The sporulation protein YqfC from Paenibacillus posed a problem of strand pairing. Its site offered β-strands whose backbone groups needed hydrogen-bond partners, lined by a mixture of nonpolar, polar and charged side chains that a binder had to accommodate at the same time. All structures and binding effects described here were computed, and none was measured.

Target sequence: MSRIARKLRQWSVNWFDLPQDMITDMPRLVMTGNRKLVVENHQGILHFSDQHMRLALAAGQLEVYGTDLTIRAIYTEEICIEGVINDIKYHGTGGTS

Starting minibinder, 63 residues: PRRYDLRKISEEELAEVLKEAENGILIIDLQENTIIVIPESEATEDPSEYRSENGFRLTIELQ

Here is the predicted structure of the unmutated complex.
Amino acid sequence: MSRIARKLRQWSVNWFDLPQDMITDMPRLVMTGNRKLVVENHQGILHFSDQHMRLALAAGQLEVYGTDLTIRAIYTEEICIEGVINDIKYHGTGGTS
Amino acid sequence: PRRYDLRKISEEELAEVLKEAENGILIIDLQENTIIVIPESEATEDPSEYRSENGFRLTIELQ
């Protein structure tokens, strides 16, 4: 469980007071301001440049547009991107096929 | 913190979220299909070092 998820539980007890025994490997995006993006549980980098990034997700794809984009860290289950982020587009599969 | 259903959020609600997230923290939880915004006044980290003069756009396309 990330430190951010624990923080949210402390602030919003009623809606975060759920058991965690049904955790799946779905992605989570954490945006801090407009210069830092952390993507947890991504499925790989499809494209990356200093102006555009595309990530595969279990439920679609994520595109990020900006300037001076850099990958600060890559871990087994998360990627941290910094730069000036101008646009985030999520192409999900939560509707119809 | 405020939360929104990713699948049902209106353009007006999204604009409010982005305005608040500009100086705060935005979380998109694809497991719960939830958008969570933490405004600067409630953030325990100082997001100001990750702020610029312009905000950002978020586009959500579901199929």

In the starting model, binder strand 2 paired with target Leu29 and Met31, while binder strand 4 ran along the target from Asn86 to Gly92. Nearby binder loops added side-chain contacts. Each variant was made from the current lead, initially this design, and all substitutions were in the binder.

## Variant 1: positions 57 and 61

For arginine 57 to glutamine with glutamate 61 to leucine, the model expected binding to fall. Both positions lay in strand 4, where Arg57 had formed a salt bridge with target Asp87 and Glu61 a hydrogen bond with target His91. Glutamine lacks the charge for the first, and leucine the polar group for the second. Either loss could have mattered, but the variant could not be placed reliably on the target and was dropped.

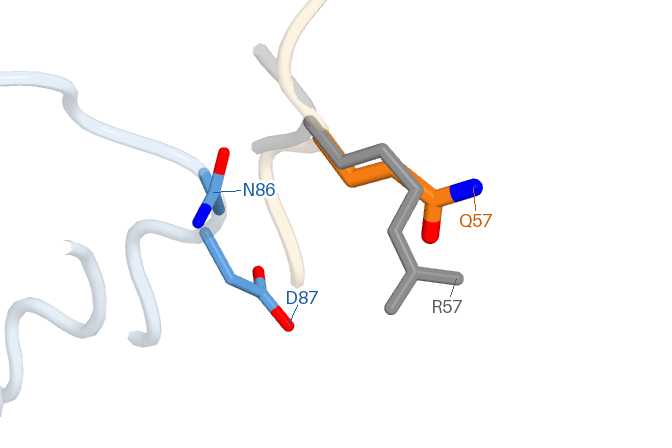
Arginine 57 to glutamine near target Asn86 and Asp87, with the old side chain gray, the new one orange and target residues blue. Dashes in these pictures mark polar contacts in a single prediction; a bond that most other predictions lack is treated as absent in the text.

## Variant 2: positions 50 and 63

The call for tyrosine 50 to glutamate with glutamine 63 to lysine was that predicted binding went sharply down. From its loop, Tyr50 had rested against target Thr32, Arg35 and Lys36, whereas the terminal Gln63 had made only a backbone hydrogen bond to target Gly95. Losing the ring seemed the likelier cause, though the substitutions were not separated and no dependable complex emerged.

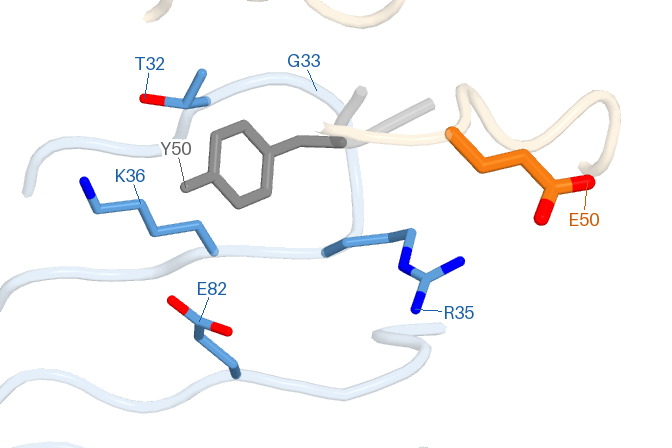
Tyrosine 50 to glutamate, overlaid on the earlier pose near target Thr32, Arg35 and Lys36.

## Variant 3: positions 6 and 28

Set against the current lead, leucine 6 to phenylalanine with isoleucine 28 to tyrosine was far inferior in predicted binding. Loop residue Leu6 had made no lasting target contact, while Ile28 in strand 2 had met target Leu29 through both backbone and side chain. The larger rings may have crowded that pairing or the binder's own fold, but the modelled arrangement was too uncertain to tell.

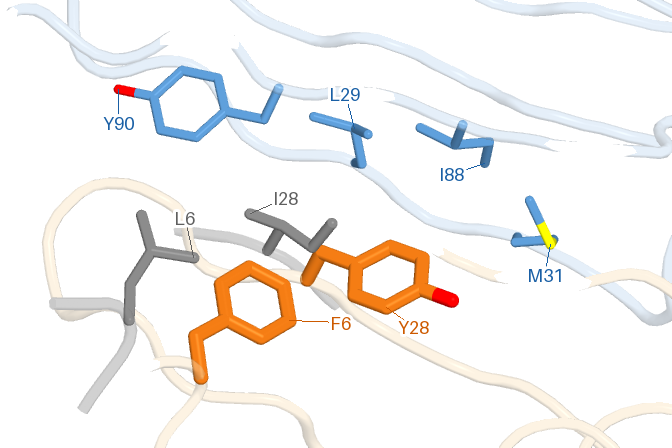
Isoleucine 28 to tyrosine and leucine 6 to phenylalanine, with target Leu29, Met31, Ile88 and Tyr90.

## Variant 4: position 28

With isoleucine 28 to valine, binding was expected to hold. One carbon shorter, valine gave up the packing against target Leu29 but kept the backbone hydrogen bond. Both residues are β-branched and suit strands, which may explain the tolerance. The starting design remained the lead.

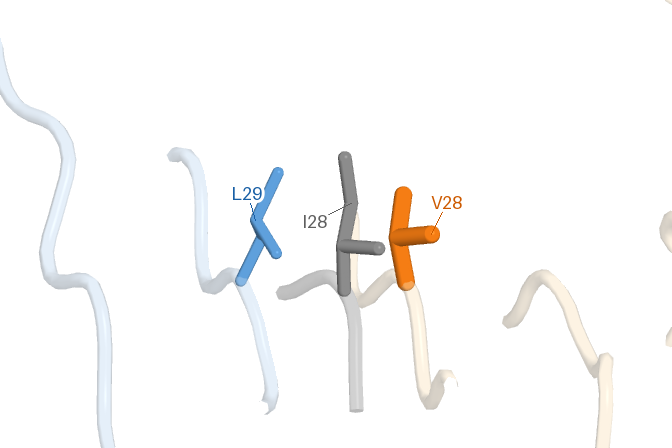
Isoleucine 28 to valine beside target Leu29.

## Variant 5: position 31

For glutamine 31 to phenylalanine, predicted binding was flat. This loop position leaned on target Met26 before and after, so the ring apparently added little. Elsewhere, a hydrogen bond to target Asn34 passed from the backbone of binder Asn54 to that of Gly55. The variant was not adopted.

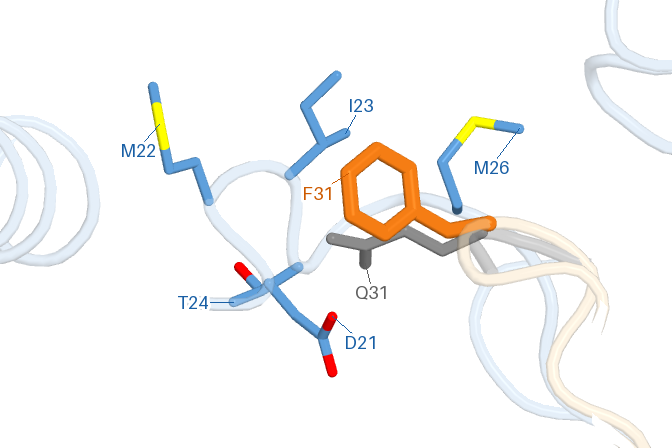
Glutamine 31 to phenylalanine near target Met22, Ile23, Thr24 and Met26.

## Variant 6: position 1

The proline 1 to tyrosine variant was indistinguishable from the current lead in computed binding. Neither residue at the binder's amino terminus engaged the target consistently, and proline stayed.

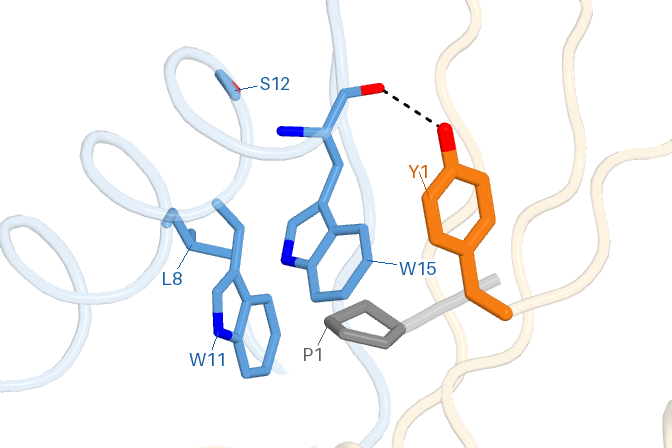
Proline 1 to tyrosine, with target Leu8, Trp11, Ser12 and Trp15.

## Variant 7: positions 22 and 50

For glutamate 22 to asparagine with tyrosine 50 to serine, the model expected binding to fall steeply. Glu22 in helix 1 had only grazed target Gly33, while Tyr50 had covered target Thr32, Arg35 and Lys36, a surface too broad for serine. No trustworthy placement was found. Together with variant 2, this suggested a need for the ring, although position 50 was never changed alone.

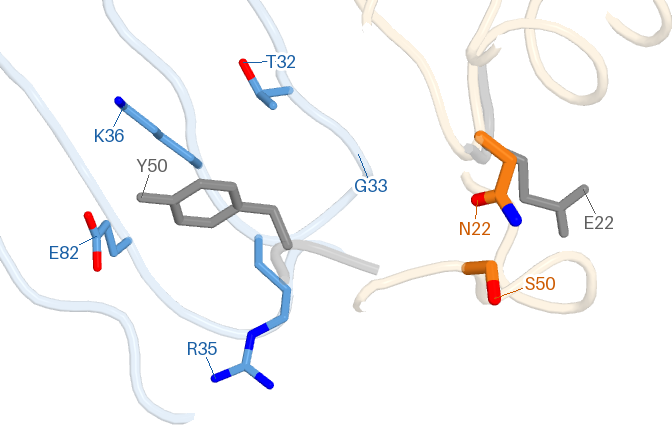
Tyrosine 50 to serine and glutamate 22 to asparagine, overlaid on the earlier pose near target Thr32, Gly33, Arg35 and Lys36.

## Variant 8: position 30

The prediction for leucine 30 to phenylalanine was that binding went up. Sitting in the loop after strand 2, Leu30 had touched target Met26, Pro27 and Tyr90. Phe30 kept the backbone hydrogen bond to Pro27 and nestled against target Pro27, Leu29 and Tyr90. The broader ring probably filled this largely nonpolar patch more fully. This variant became the current lead.

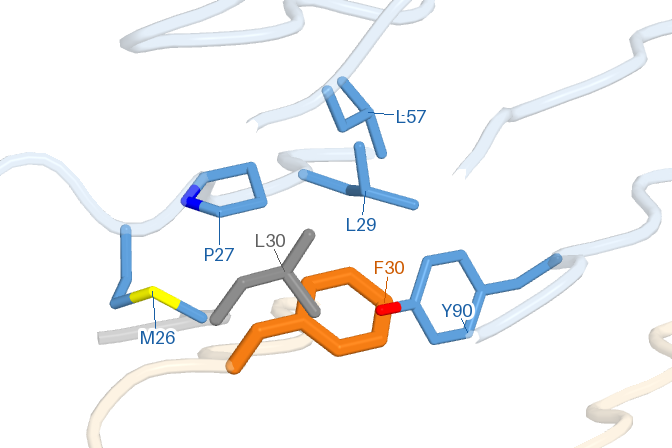
Leucine 30 to phenylalanine among target Met26, Pro27, Leu29 and Tyr90.

## Variant 9: position 22

Compared with the new lead, glutamate 22 to lysine was superior in predicted binding. The helix residue stayed peripheral, now brushing target Asn34 as well as Gly33. Binder Asp29 gained a salt bridge to target Arg28, but binder Glu45 lost one to target Lys36, and binder Tyr50 lost its backbone hydrogen bonds to target Asn34 and Arg35. These mixed changes did not explain the gain. Lys22 was carried forward with Phe30.

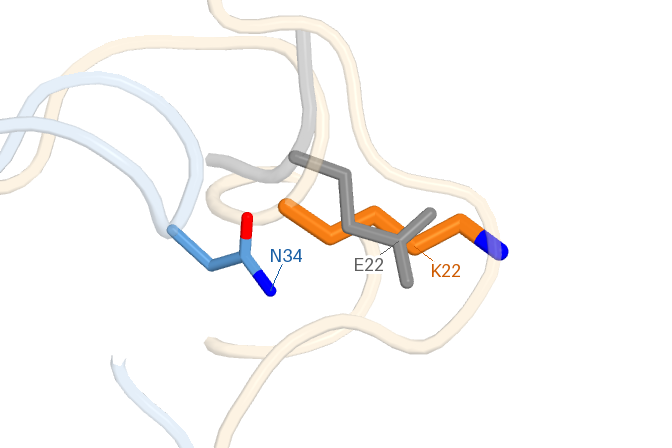
Glutamate 22 to lysine near target Asn34.

## Variant 10: positions 54 and 63

For asparagine 54 to serine with glutamine 63 to asparagine, the model expected binding to hold. Ser54 skimmed target Asn34, where Asn54 in the lead had no persistent contact. Asn63 replaced glancing contacts with a hydrogen bond to the backbone of target Gly92, and binder Phe30 reached target Met26. Polar contacts in loops compete with water, so these may have been worth little. Neither substitution was kept.

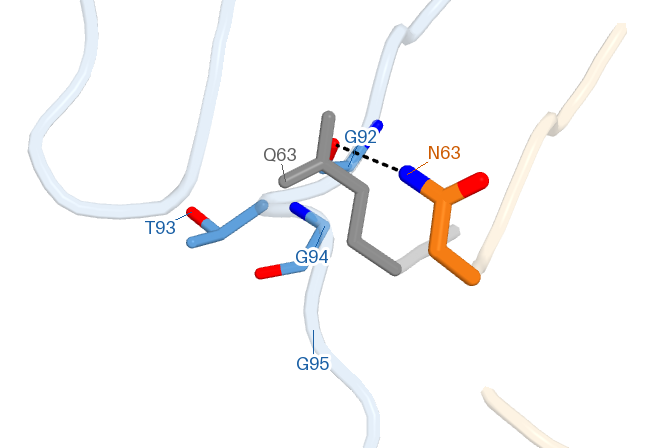
Glutamine 63 to asparagine beside target Gly92 through Gly95.

## Variant 11: positions 31 and 54

The call for glutamine 31 to phenylalanine with asparagine 54 to serine was that computed binding went down. In the current lead, Gln31 lay against target Thr24 and Met26 and hydrogen-bonded to Thr24. Phe31 instead met target Met22, Ile23 and Met26, and the Ser54 backbone bonded to target Asn34. The new contacts may not have repaid leaving Thr24, but neither substitution could be blamed alone.

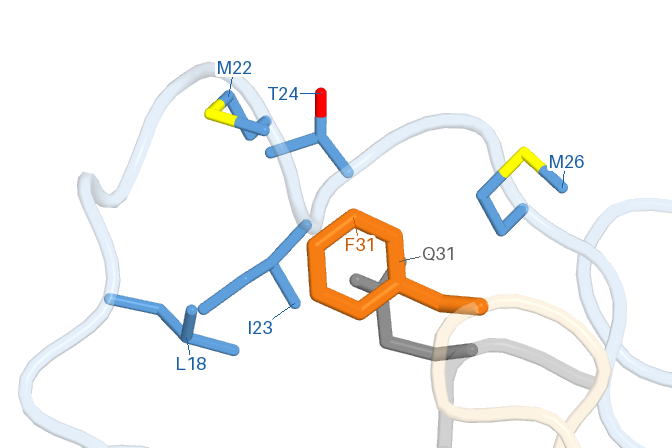
Glutamine 31 to phenylalanine near target Leu18, Met22, Ile23, Thr24 and Met26.

## Variant 12: positions 31 and 47

Set against the same lead, glutamine 31 to phenylalanine with proline 47 to leucine was far superior in predicted binding. Phe31 lost the hydrogen bond to target Thr24 but stayed against both Thr24 and Met26. Loop position 47 made only slight contact with target Thr32 before and after, and binder Tyr50 lost its packing against target Lys36.

The contacts did not account for so large a gain. Removing proline may have relaxed the loop, perhaps in concert with Phe31, but Leu47 was never tested alone. Both substitutions entered the current lead.

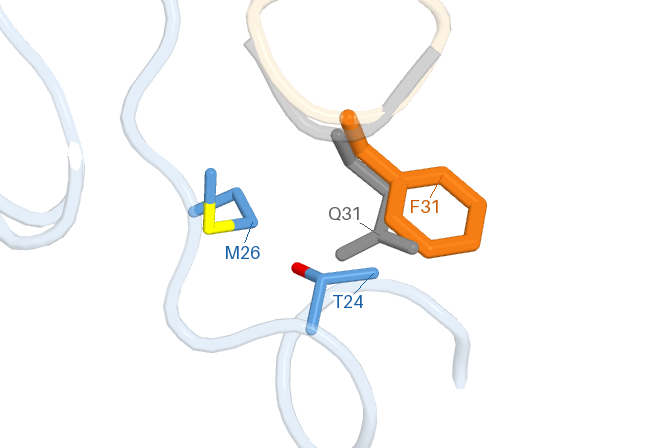
Glutamine 31 to phenylalanine beside target Thr24 and Met26.

## Variant 13: position 56

For phenylalanine 56 to histidine, binding was expected to fall a long way. Just before strand 4, Phe56 had sat among target Met31, Asn34, Asn86 and Ile88. Histidine only brushed target Asn34, Val84 and Asn86. The binder shifted, and its Arg57 lost a backbone hydrogen bond to Asn86. A smaller, polar ring was probably a poor match for methionine and isoleucine.

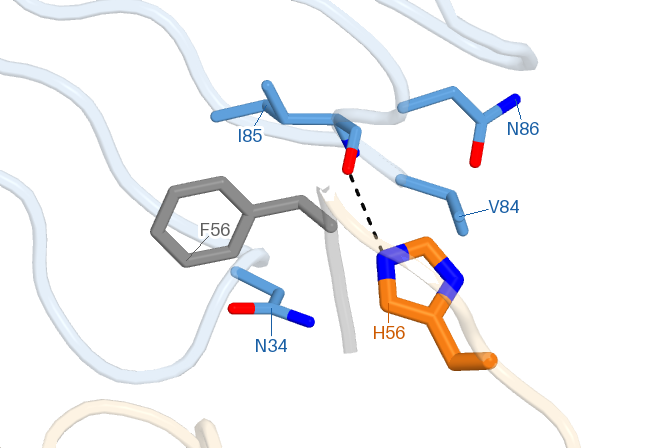
Phenylalanine 56 to histidine near target Asn34, Val84 and Asn86, with the old binder overlaid on the new pose.

## Variant 14: position 56

For phenylalanine 56 to leucine, predicted binding was sharply down. Leucine kept contact with target Met31, Asn86 and Ile88 and added Ile85 and Asp87, but lost Asn34. Even with further contacts gained elsewhere, nonpolar character was apparently not enough, suggesting that the size and flat shape of the phenyl ring mattered. Phe56 stayed.

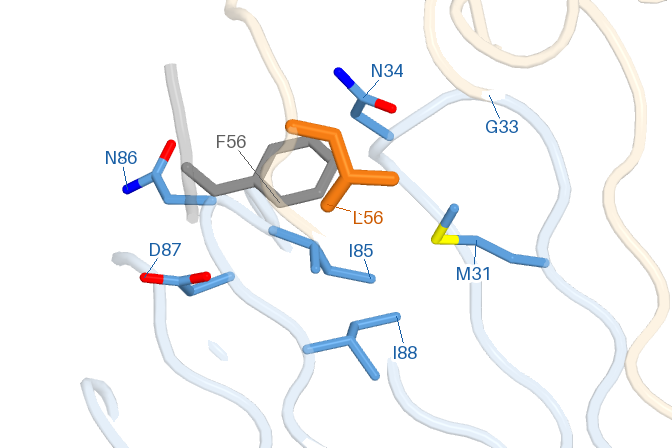
Phenylalanine 56 to leucine among target Met31, Asn34 and Ile85 through Ile88.

## Variant 15: position 61

The glutamate 61 to histidine variant roughly matched the current lead in modelled binding. The hydrogen bond and packing with target His91 disappeared, while the strand 4 backbone bonds to target Tyr90 and Gly92 remained, implying that the side chain contributed little. The lead was unchanged.

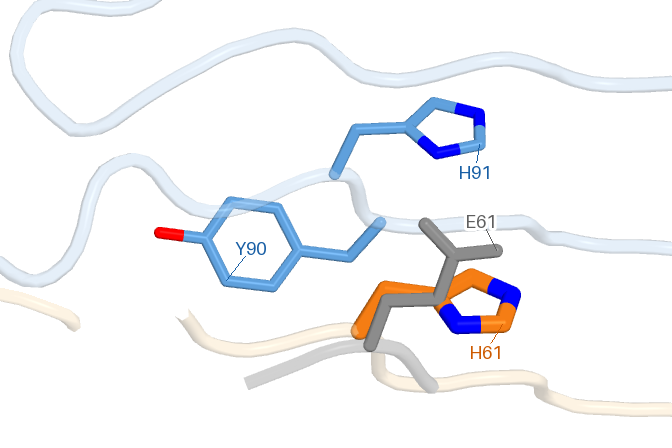
Glutamate 61 to histidine beside target Tyr90 and His91.

## Variant 16: position 61

For glutamate 61 to serine, the model expected binding to hold. Serine likewise let go of target His91 and preserved the backbone pairing, while binder Ile27 lost contact with target Arg28. Loss of the His91 bond was therefore an unlikely explanation for variant 1. Glu61 was retained.

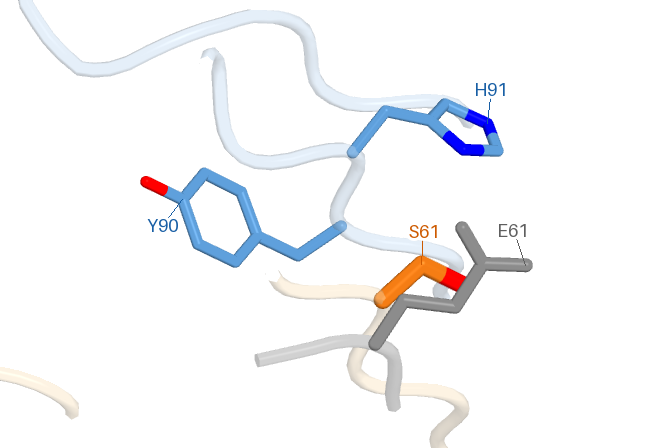
Glutamate 61 to serine beside target Tyr90 and His91.

## The resulting design

Variant 12 was the best overall, with predicted binding far better than the start. It carried glutamate 22 to lysine, leucine 30 to phenylalanine, glutamine 31 to phenylalanine and proline 47 to leucine.

Final sequence: PRRYDLRKISEEELAEVLKEAKNGILIIDFFENTIIVIPESEATEDLSEYRSENGFRLTIELQ

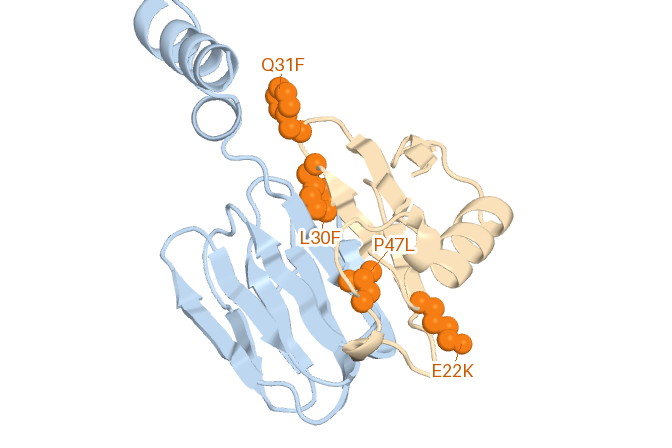
The final complex, with the target pale blue, the binder pale orange and side chains that differ from the start as orange spheres.

## What the target wanted

The predictions favored backbone pairing through binder strands 2 and 4, flanked by aromatic loop residues. Phenylalanine was preferred at position 30, against target Pro27, Leu29 and Tyr90, and at position 56, against target Met31 and Ile88. Tyr50, over target Thr32 and Arg35, also seemed important, though that evidence came from paired substitutions. Lys22 and the combination of Phe31 with Leu47 were favored for reasons the contacts left unclear.

Binder position 28 accepted isoleucine or valine, and position 61 accepted glutamate, histidine or serine. The predictions argued against histidine or leucine at 56 and, less directly, against removing the ring at 50, placing a bulky ring at 28 or neutralizing Arg57 opposite target Asp87.